Fitting a helical minibinder to a heme-binding protein

This site on a heme-binding protein from Alphaproteobacteria poses a mixed chemical problem: a binder must cover exposed leucine, methionine and proline while also satisfying nearby charges and the polar backbone of several loops. Here a 77-residue minibinder meets that surface mainly with its first and third helices. All structures and binding outcomes below are computed predictions, and none is measured in an experiment.

Target sequence: MWTKLVLTTQDARHIMNAARVEATRRRLEVSIAVVDDAGILILLERLEGARLHTPDAATLKARTAAIARTTTATLQGQVSTNPALLSFPGRMPLSGGVPLVFQEHIVGGVGSSGAQPDEDEAVCQAALVALRELPING

Starting binder sequence: GYAAQLAWLRERIDQVRLVLYFEKYDADSGYARGRREGDAAMARAERSFSRGFLRIFQDHLAELQRQYRAVAKAAGL

Predicted complex (target, then binder):
Amino acid sequence: MWTKLVLTTQDARHIMNAARVEATRRRLEVSIAVVDDAGILILLERLEGARLHTPDAATLKARTAAIARTTTATLQGQVSTNPALLSFPGRMPLSGGVPLVFQEHIVGGVGSSGAQPDEDEAVCQAALVALRELPING
Amino acid sequence: GYAAQLAWLRERIDQVRLVLYFEKYDADSGYARGRREGDAAMARAERSFSRGFLRIFQDHLAELQRQYRAVAKAAGL
């Protein structure tokens, strides 16, 4: 039996705020999703102007990153040599999903959709930076 | 059996279509933003990259559909 680090709702709000600030600074029209380490949605924010598909896409990118324990950009880079990644049920192998890592433990995932691949990833990286700054006890 | 094979293929065809749907919308958004900002080179680069990646999707989808049709034919459907 072991102890598991768990992303709280308060932690999720903190990292969502950082992602929103980054997306706003870049003038991006995105949806942003934060999921737990089981890929279950905690928070979803659809920024103004984000197109109708972006909430679902952001959620699936976040879930994929959390479950696959790697960025969806990495998965997307593997598609040309492994096209079966495109047809894996429940996966979204498109850039814009990042695992949330705290002290070498994956505690969840964050996803962004509606911008260029590098911009969606940058929004997610801002969330990860903010996560790393959180204290262990809260 | 044939029924299990068809179900397996249908699930994967549906999954590829979902991923293709999101990729097309993401590609269109990047292109549209480049056009609004007046960066024609960025807009062209976004469209060119997306077309190359979409071809991988389309080829994989076509292969799954060929397999589906072959199994359906063998099953008498």

Each mutant is made from the incumbent, the best design so far, and compared with it. Replacements are always in the binder.

1. Serine 29 to tyrosine changes a first-helix residue that only grazes target Arg51 and Gly114. Following this replacement, the binder is predicted to bind more weakly. The tyrosine cannot be placed reliably, so crowding by its ring is only a possible explanation. The starting design remains the incumbent.

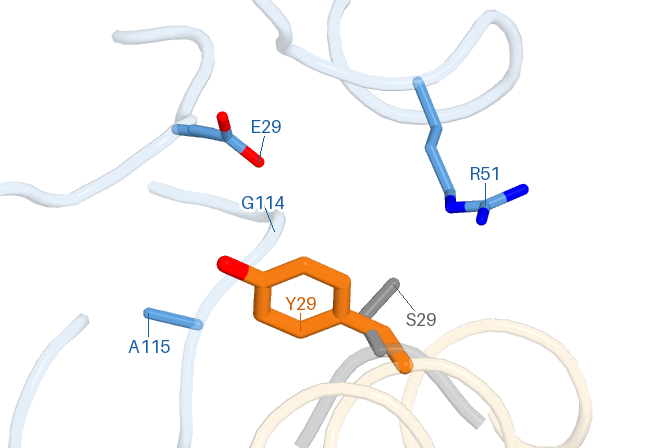
Serine 29 to tyrosine near target Arg51 and Gly114, with the old side chain gray, the new one orange and target residues blue. Only one of the repeated predictions is pictured each time, with dashes for its possible hydrogen bonds; the text follows the consensus of the predictions, so the two can differ.

2. Tyrosine 25 to glutamate replaces a first-helix ring lying against target Arg51 and His53. The substitution enhances predicted affinity. Glutamate keeps the His53 contact and forms a salt bridge with Arg51, while binder Asp26 gains a hydrogen bond to the backbone of target Gly114. Charge pairing, reduced bulk or both may help. This mutant becomes the incumbent.

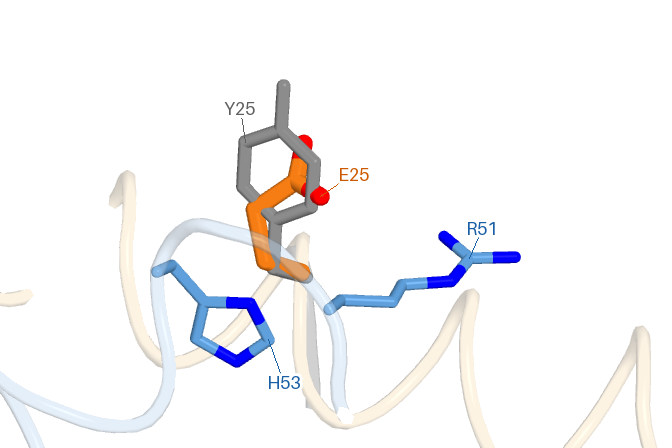
Tyrosine 25 to glutamate, with target Arg51 and His53.

3. Phenylalanine 57 to glutamate alters a third-helix residue that rests on target Leu86. With this replacement, the binder is expected to bind far less tightly. No dependable pose emerges, but a carboxylate beside leucine would plausibly lose water without gaining a partner. The incumbent stays.

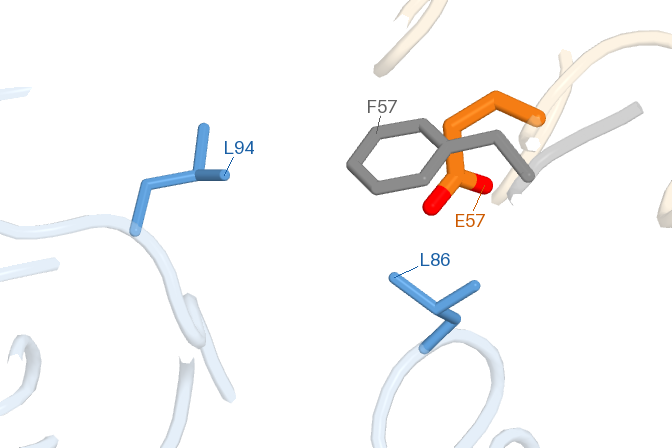
Phenylalanine 57 to glutamate, overlaid on the incumbent's pose, with target Leu86 and Leu94.

4. Glutamine 15 to methionine changes a first-helix residue that touches target Ser87, Phe88 and Pro89 and hydrogen-bonds to the backbone of Phe88 and Arg91. Introduced into the incumbent, it produces a loss in predicted binding. Methionine lies against target Gly90, Arg91 and Met92, but this packing probably cannot repay the amide's lost hydrogen bonds. Glutamine is retained.

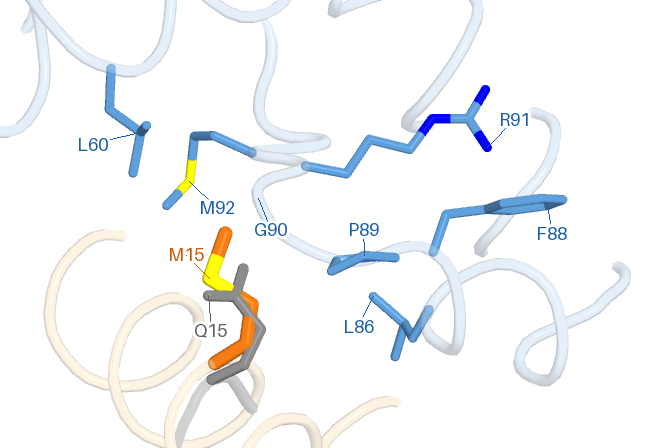
Glutamine 15 to methionine, with target Phe88, Pro89, Gly90, Arg91 and Met92.

5. Glutamine 15 to glutamate comes with serine 29 to threonine. The glutamine bonds to the target's loop backbone, and the serine now rests against target Arg51. Much weaker binding is computed for the pair, and neither is kept. Neither new side chain has a trustworthy position. Glutamate cannot donate hydrogen bonds as glutamine does, and threonine adds a branch, but their effects cannot be separated.

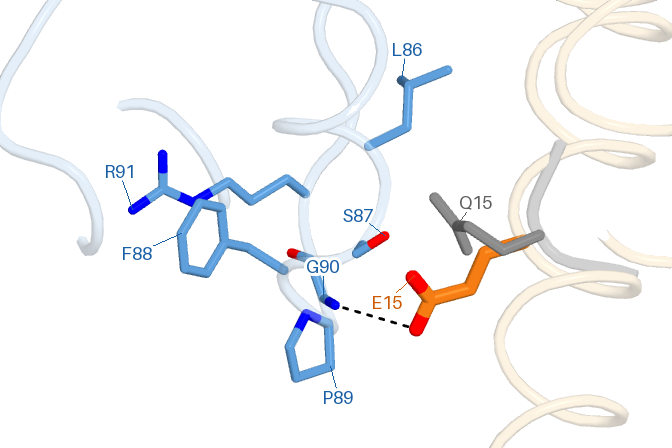
Glutamine 15 to glutamate, with target Ser87, Phe88, Pro89 and Arg91.

6. Phenylalanine 57 to valine changes the side chain that meets target Leu86. For this mutant, the modelled interface binds far better, and it becomes the incumbent. Valine still touches Leu86, while binder Gln15 loses its bond to target Phe88 and binder Val19 leaves target Pro93. These contacts do not explain the gain, though a compact hydrophobic group may fit more easily than a ring.

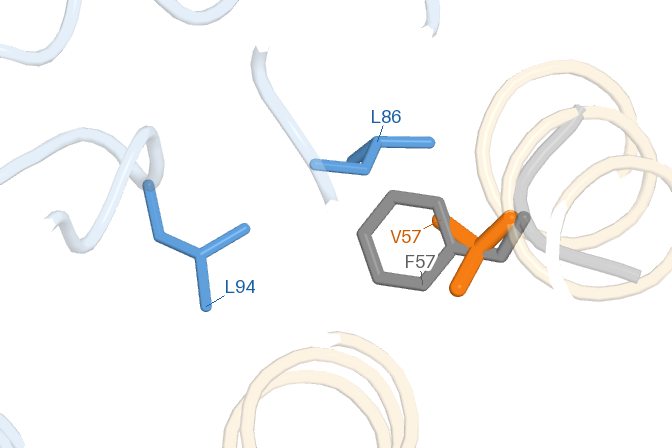
Phenylalanine 57 to valine, with target Leu86 and Leu94.

7. Glutamate 25 to arginine and arginine 33 to tyrosine change first-helix residues that form salt bridges with target Arg51 and Glu119, respectively. Following these replacements, the binder is predicted to bind more weakly. Arg25 keeps a contact with target His53, but Tyr33 finds no steady partner. Both bridges vanish, as does one between binder Asp28 and target Arg51, suggesting poorer charge matching overall. The incumbent stays.

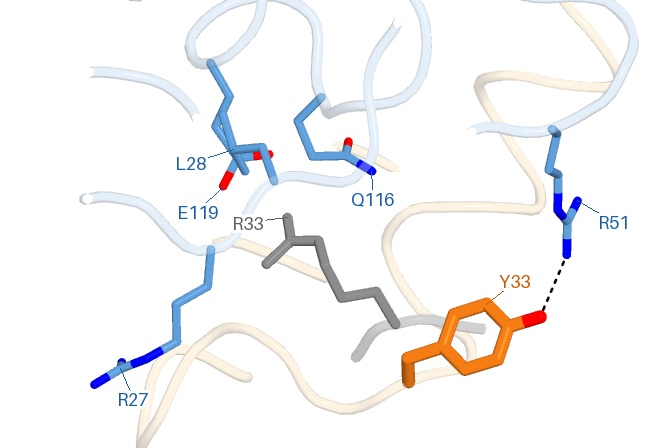
Arginine 33 to tyrosine, with target Arg51, Gln116 and Glu119.

8. Arginine 12 to phenylalanine, in the first helix, accompanies phenylalanine 53 to tyrosine, in the third. The arginine touches target Ser87 and Pro89, and Phe53 covers target Gln76, Val79 and Leu94. The double substitution reduces predicted affinity and is dropped. Tyr53 keeps its neighbours and adds a hydrogen bond to the backbone of target Pro93. Phe12 touches only Ser87, however, and binder Glu11 and Gln15 also leave Pro89, which may outweigh the added bond.

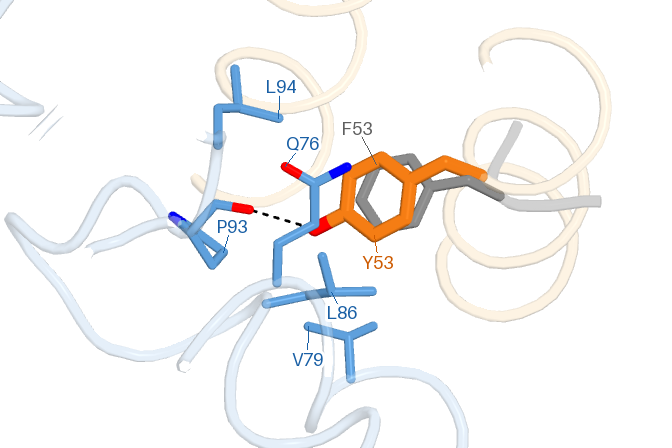
Phenylalanine 53 to tyrosine, with target Gln76, Val79, Pro93 and Leu94.

9. Glutamate 23 to phenylalanine and glycine 30 to tyrosine both lie in the first helix. The glutamate brushes target Gln76 and Leu94, and the glycine scarcely reaches target Gln116. With both replacements, the binder is expected to bind more tightly, and it becomes the incumbent. Phe23 settles on Leu94, and Tyr30 lies across target Ala115, Gln116 and Pro117. The added packing probably offsets the loss of the salt bridges from binder Glu25 and Asp28 to target Arg51, although neither ring can be credited alone.

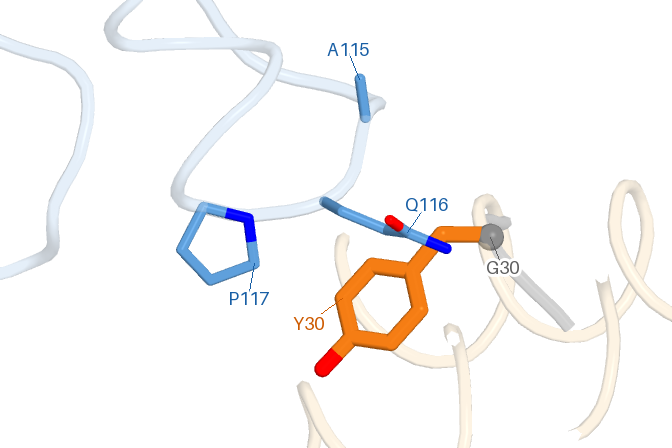
Glycine 30 to tyrosine, with target Ala115, Gln116 and Pro117.

10. Glutamate 25 to asparagine changes a residue that now touches just target His53. Introduced into the incumbent, it produces no clear change in predicted binding. Asparagine makes the same contact, suggesting that the charge matters little once the salt bridge is gone. Glutamate is retained.

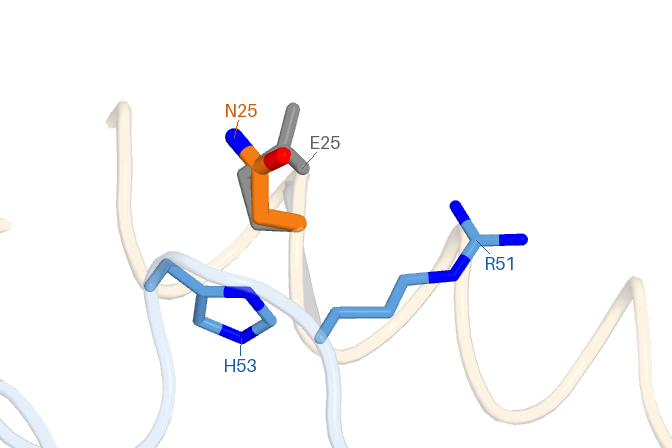
Glutamate 25 to asparagine, with target Arg51 and His53.

11. Glutamate 25 to tryptophan is paired with alanine 45 to tyrosine. The glutamate rests on target His53, while the alanine, in the second helix, skims target Gln116. Much weaker binding is computed for this mutant, so the incumbent stays. The new rings make much the same contacts as the old residues, but binder Ser29 loses its contact with target Arg51 and its bond to the Gly114 backbone. Bulk at either position may disturb nearby interactions.

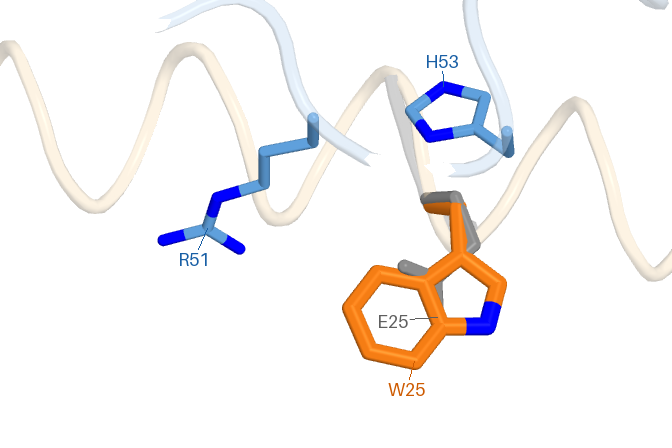
Glutamate 25 to tryptophan, with target Arg51 and His53.

12. Valine 57 to isoleucine and histidine 60 to phenylalanine alter the third helix. Both old residues touch target Leu86, and the histidine also meets Pro83 and hydrogen-bonds to Ser87. For this mutant, the modelled interface binds about the same. Ile57 stays on Leu86, while Phe60 covers target Pro83, Ala84, Leu86 and Ser87, perhaps trading a hydrogen bond for packing of similar worth. Neither is carried forward.

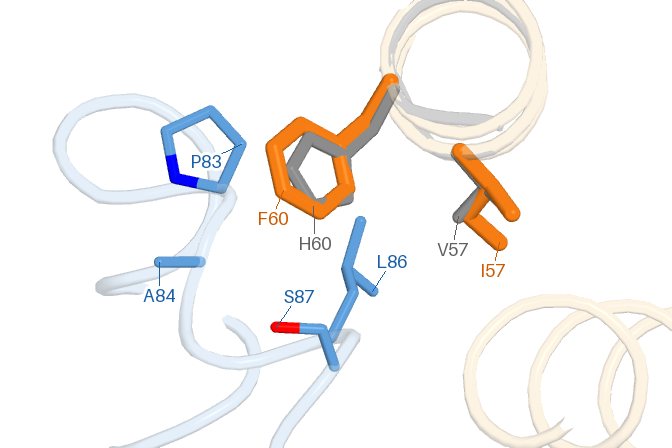
Histidine 60 to phenylalanine and valine 57 to isoleucine, with target Pro83, Ala84, Leu86 and Ser87.

13. Glutamate 25 to threonine shortens the side chain lying against target His53. Following this replacement, the binder is predicted to bind about as strongly as before. Threonine keeps the contact and adds a hydrogen bond to His53, which may merely replace one to water. The incumbent stays.

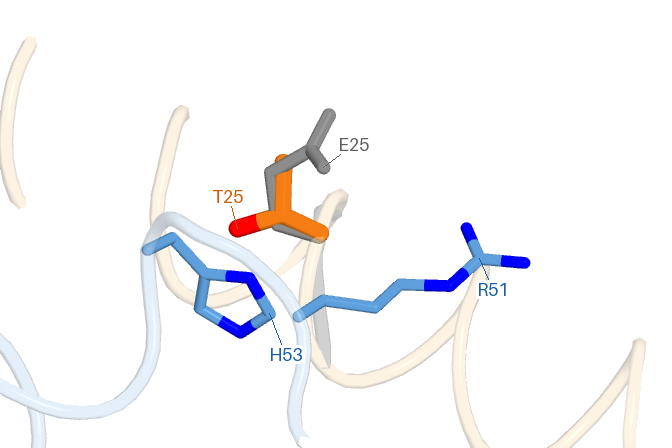
Glutamate 25 to threonine, with target Arg51 and His53.

14. Glutamate 11 to tyrosine joins aspartate 26 to tryptophan in the first helix. The glutamate touches target Pro89. The aspartate pairs with target Lys61 and hydrogen-bonds to His53, Ser113 and the Gly114 backbone, though it sits near the like charge of target Asp120. The double substitution reduces predicted affinity and is dropped. Tyr11 stays on Pro89, while Trp26 meets target Ser95, Gly114 and Pro117 and bonds to Asp120 and the Ala115 backbone. Losing the aspartate's polar network is a likely cost, although that replacement is not tested alone.

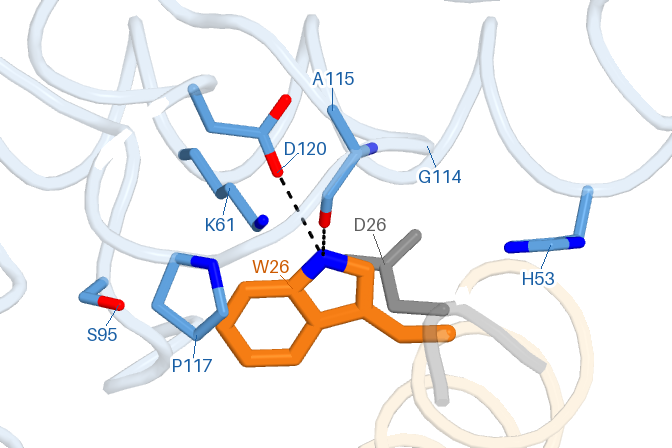
Aspartate 26 to tryptophan, with target His53, Lys61, Gly114, Ala115 and Asp120.

15. Valine 57 to isoleucine, now on its own, lengthens a side chain touching target Leu86. With this replacement, the binder is expected to bind about as tightly. Isoleucine keeps that contact, although binder Phe53 leaves Leu86 and binder Ile56 leaves target Val79. Either branched hydrophobic residue seems to suit the position, and valine is retained.

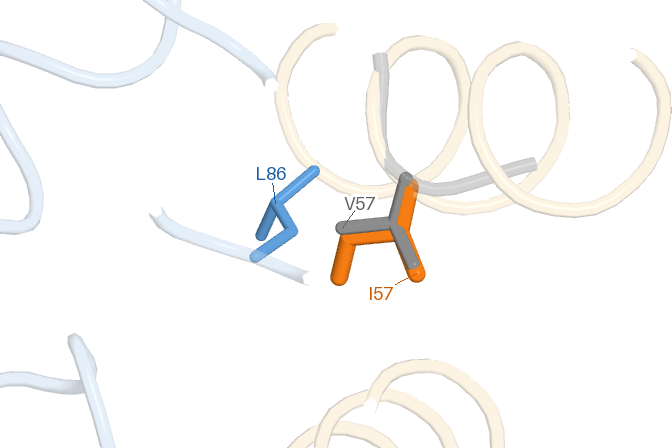
Valine 57 to isoleucine, with target Leu86.

16. Serine 29 to aspartate comes with tyrosine 30 to lysine. The serine touches target Arg51 and bonds to the Gly114 backbone, and the tyrosine covers target Ala115 through Pro117. Much weaker binding is computed for the pair, and the incumbent stays. Asp29 forms a salt bridge with Arg51, and binder Arg44 pairs with target Asp118 and Glu119. Yet Lys30 reaches only target Gln116, and binder Asp26 loses hydrogen bonds to target His53, Ser113 and Gly114. The new charge pairs apparently cannot replace a close fit along this loop.

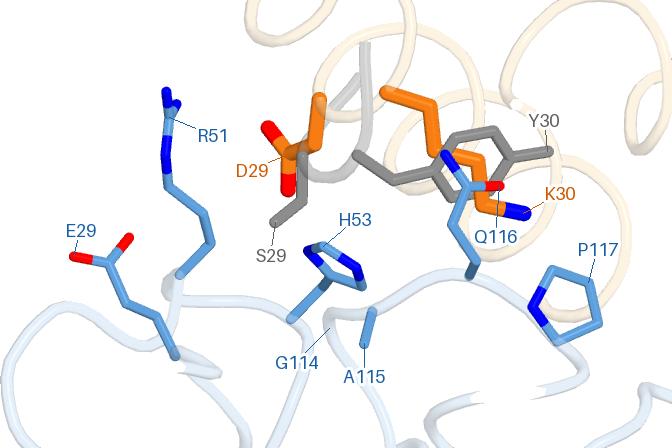
Tyrosine 30 to lysine and serine 29 to aspartate, with target Arg51, Gly114, Ala115, Gln116 and Pro117.

The best design overall is mutant 9, which carries glutamate 23 to phenylalanine, tyrosine 25 to glutamate, glycine 30 to tyrosine and phenylalanine 57 to valine. It is predicted to bind far better than the start, and its interface is modelled with confidence.

Final binder sequence: GYAAQLAWLRERIDQVRLVLYFFKEDADSYYARGRREGDAAMARAERSFSRGFLRIVQDHLAELQRQYRAVAKAAGL

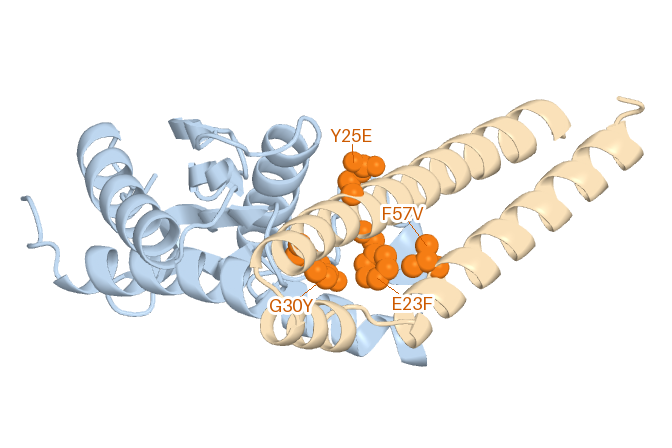
The whole final complex, with the target pale blue, the binder pale orange and side chains that differ from the start as orange spheres.

Against this target, the predictions favor hydrophobic cover flanked by well-placed polar groups. Binder Val19, Phe22, Phe23 and Phe53 cover the surface around target Met92 and Leu94. Position 57 does best with valine or isoleucine against target Leu86, and position 60 appears to accept histidine or phenylalanine. Aromatic rings at binder positions 23 and 30 are favored as a pair. The favored polar residues are Gln15 against the target backbone near Arg91, Asp26 among target His53, Lys61 and Ser113, a small Ser29 beside target Gly114, and Arg33 opposite target Glu119, although the evidence for Asp26 and Arg33 comes from double mutants. Binder position 25 accepts glutamate, asparagine or threonine.

The predictions argue against glutamate or phenylalanine at 57, large rings at 25 or 29, removing the amide at 15, and giving up close contact with the target's loops in exchange for extra salt bridges.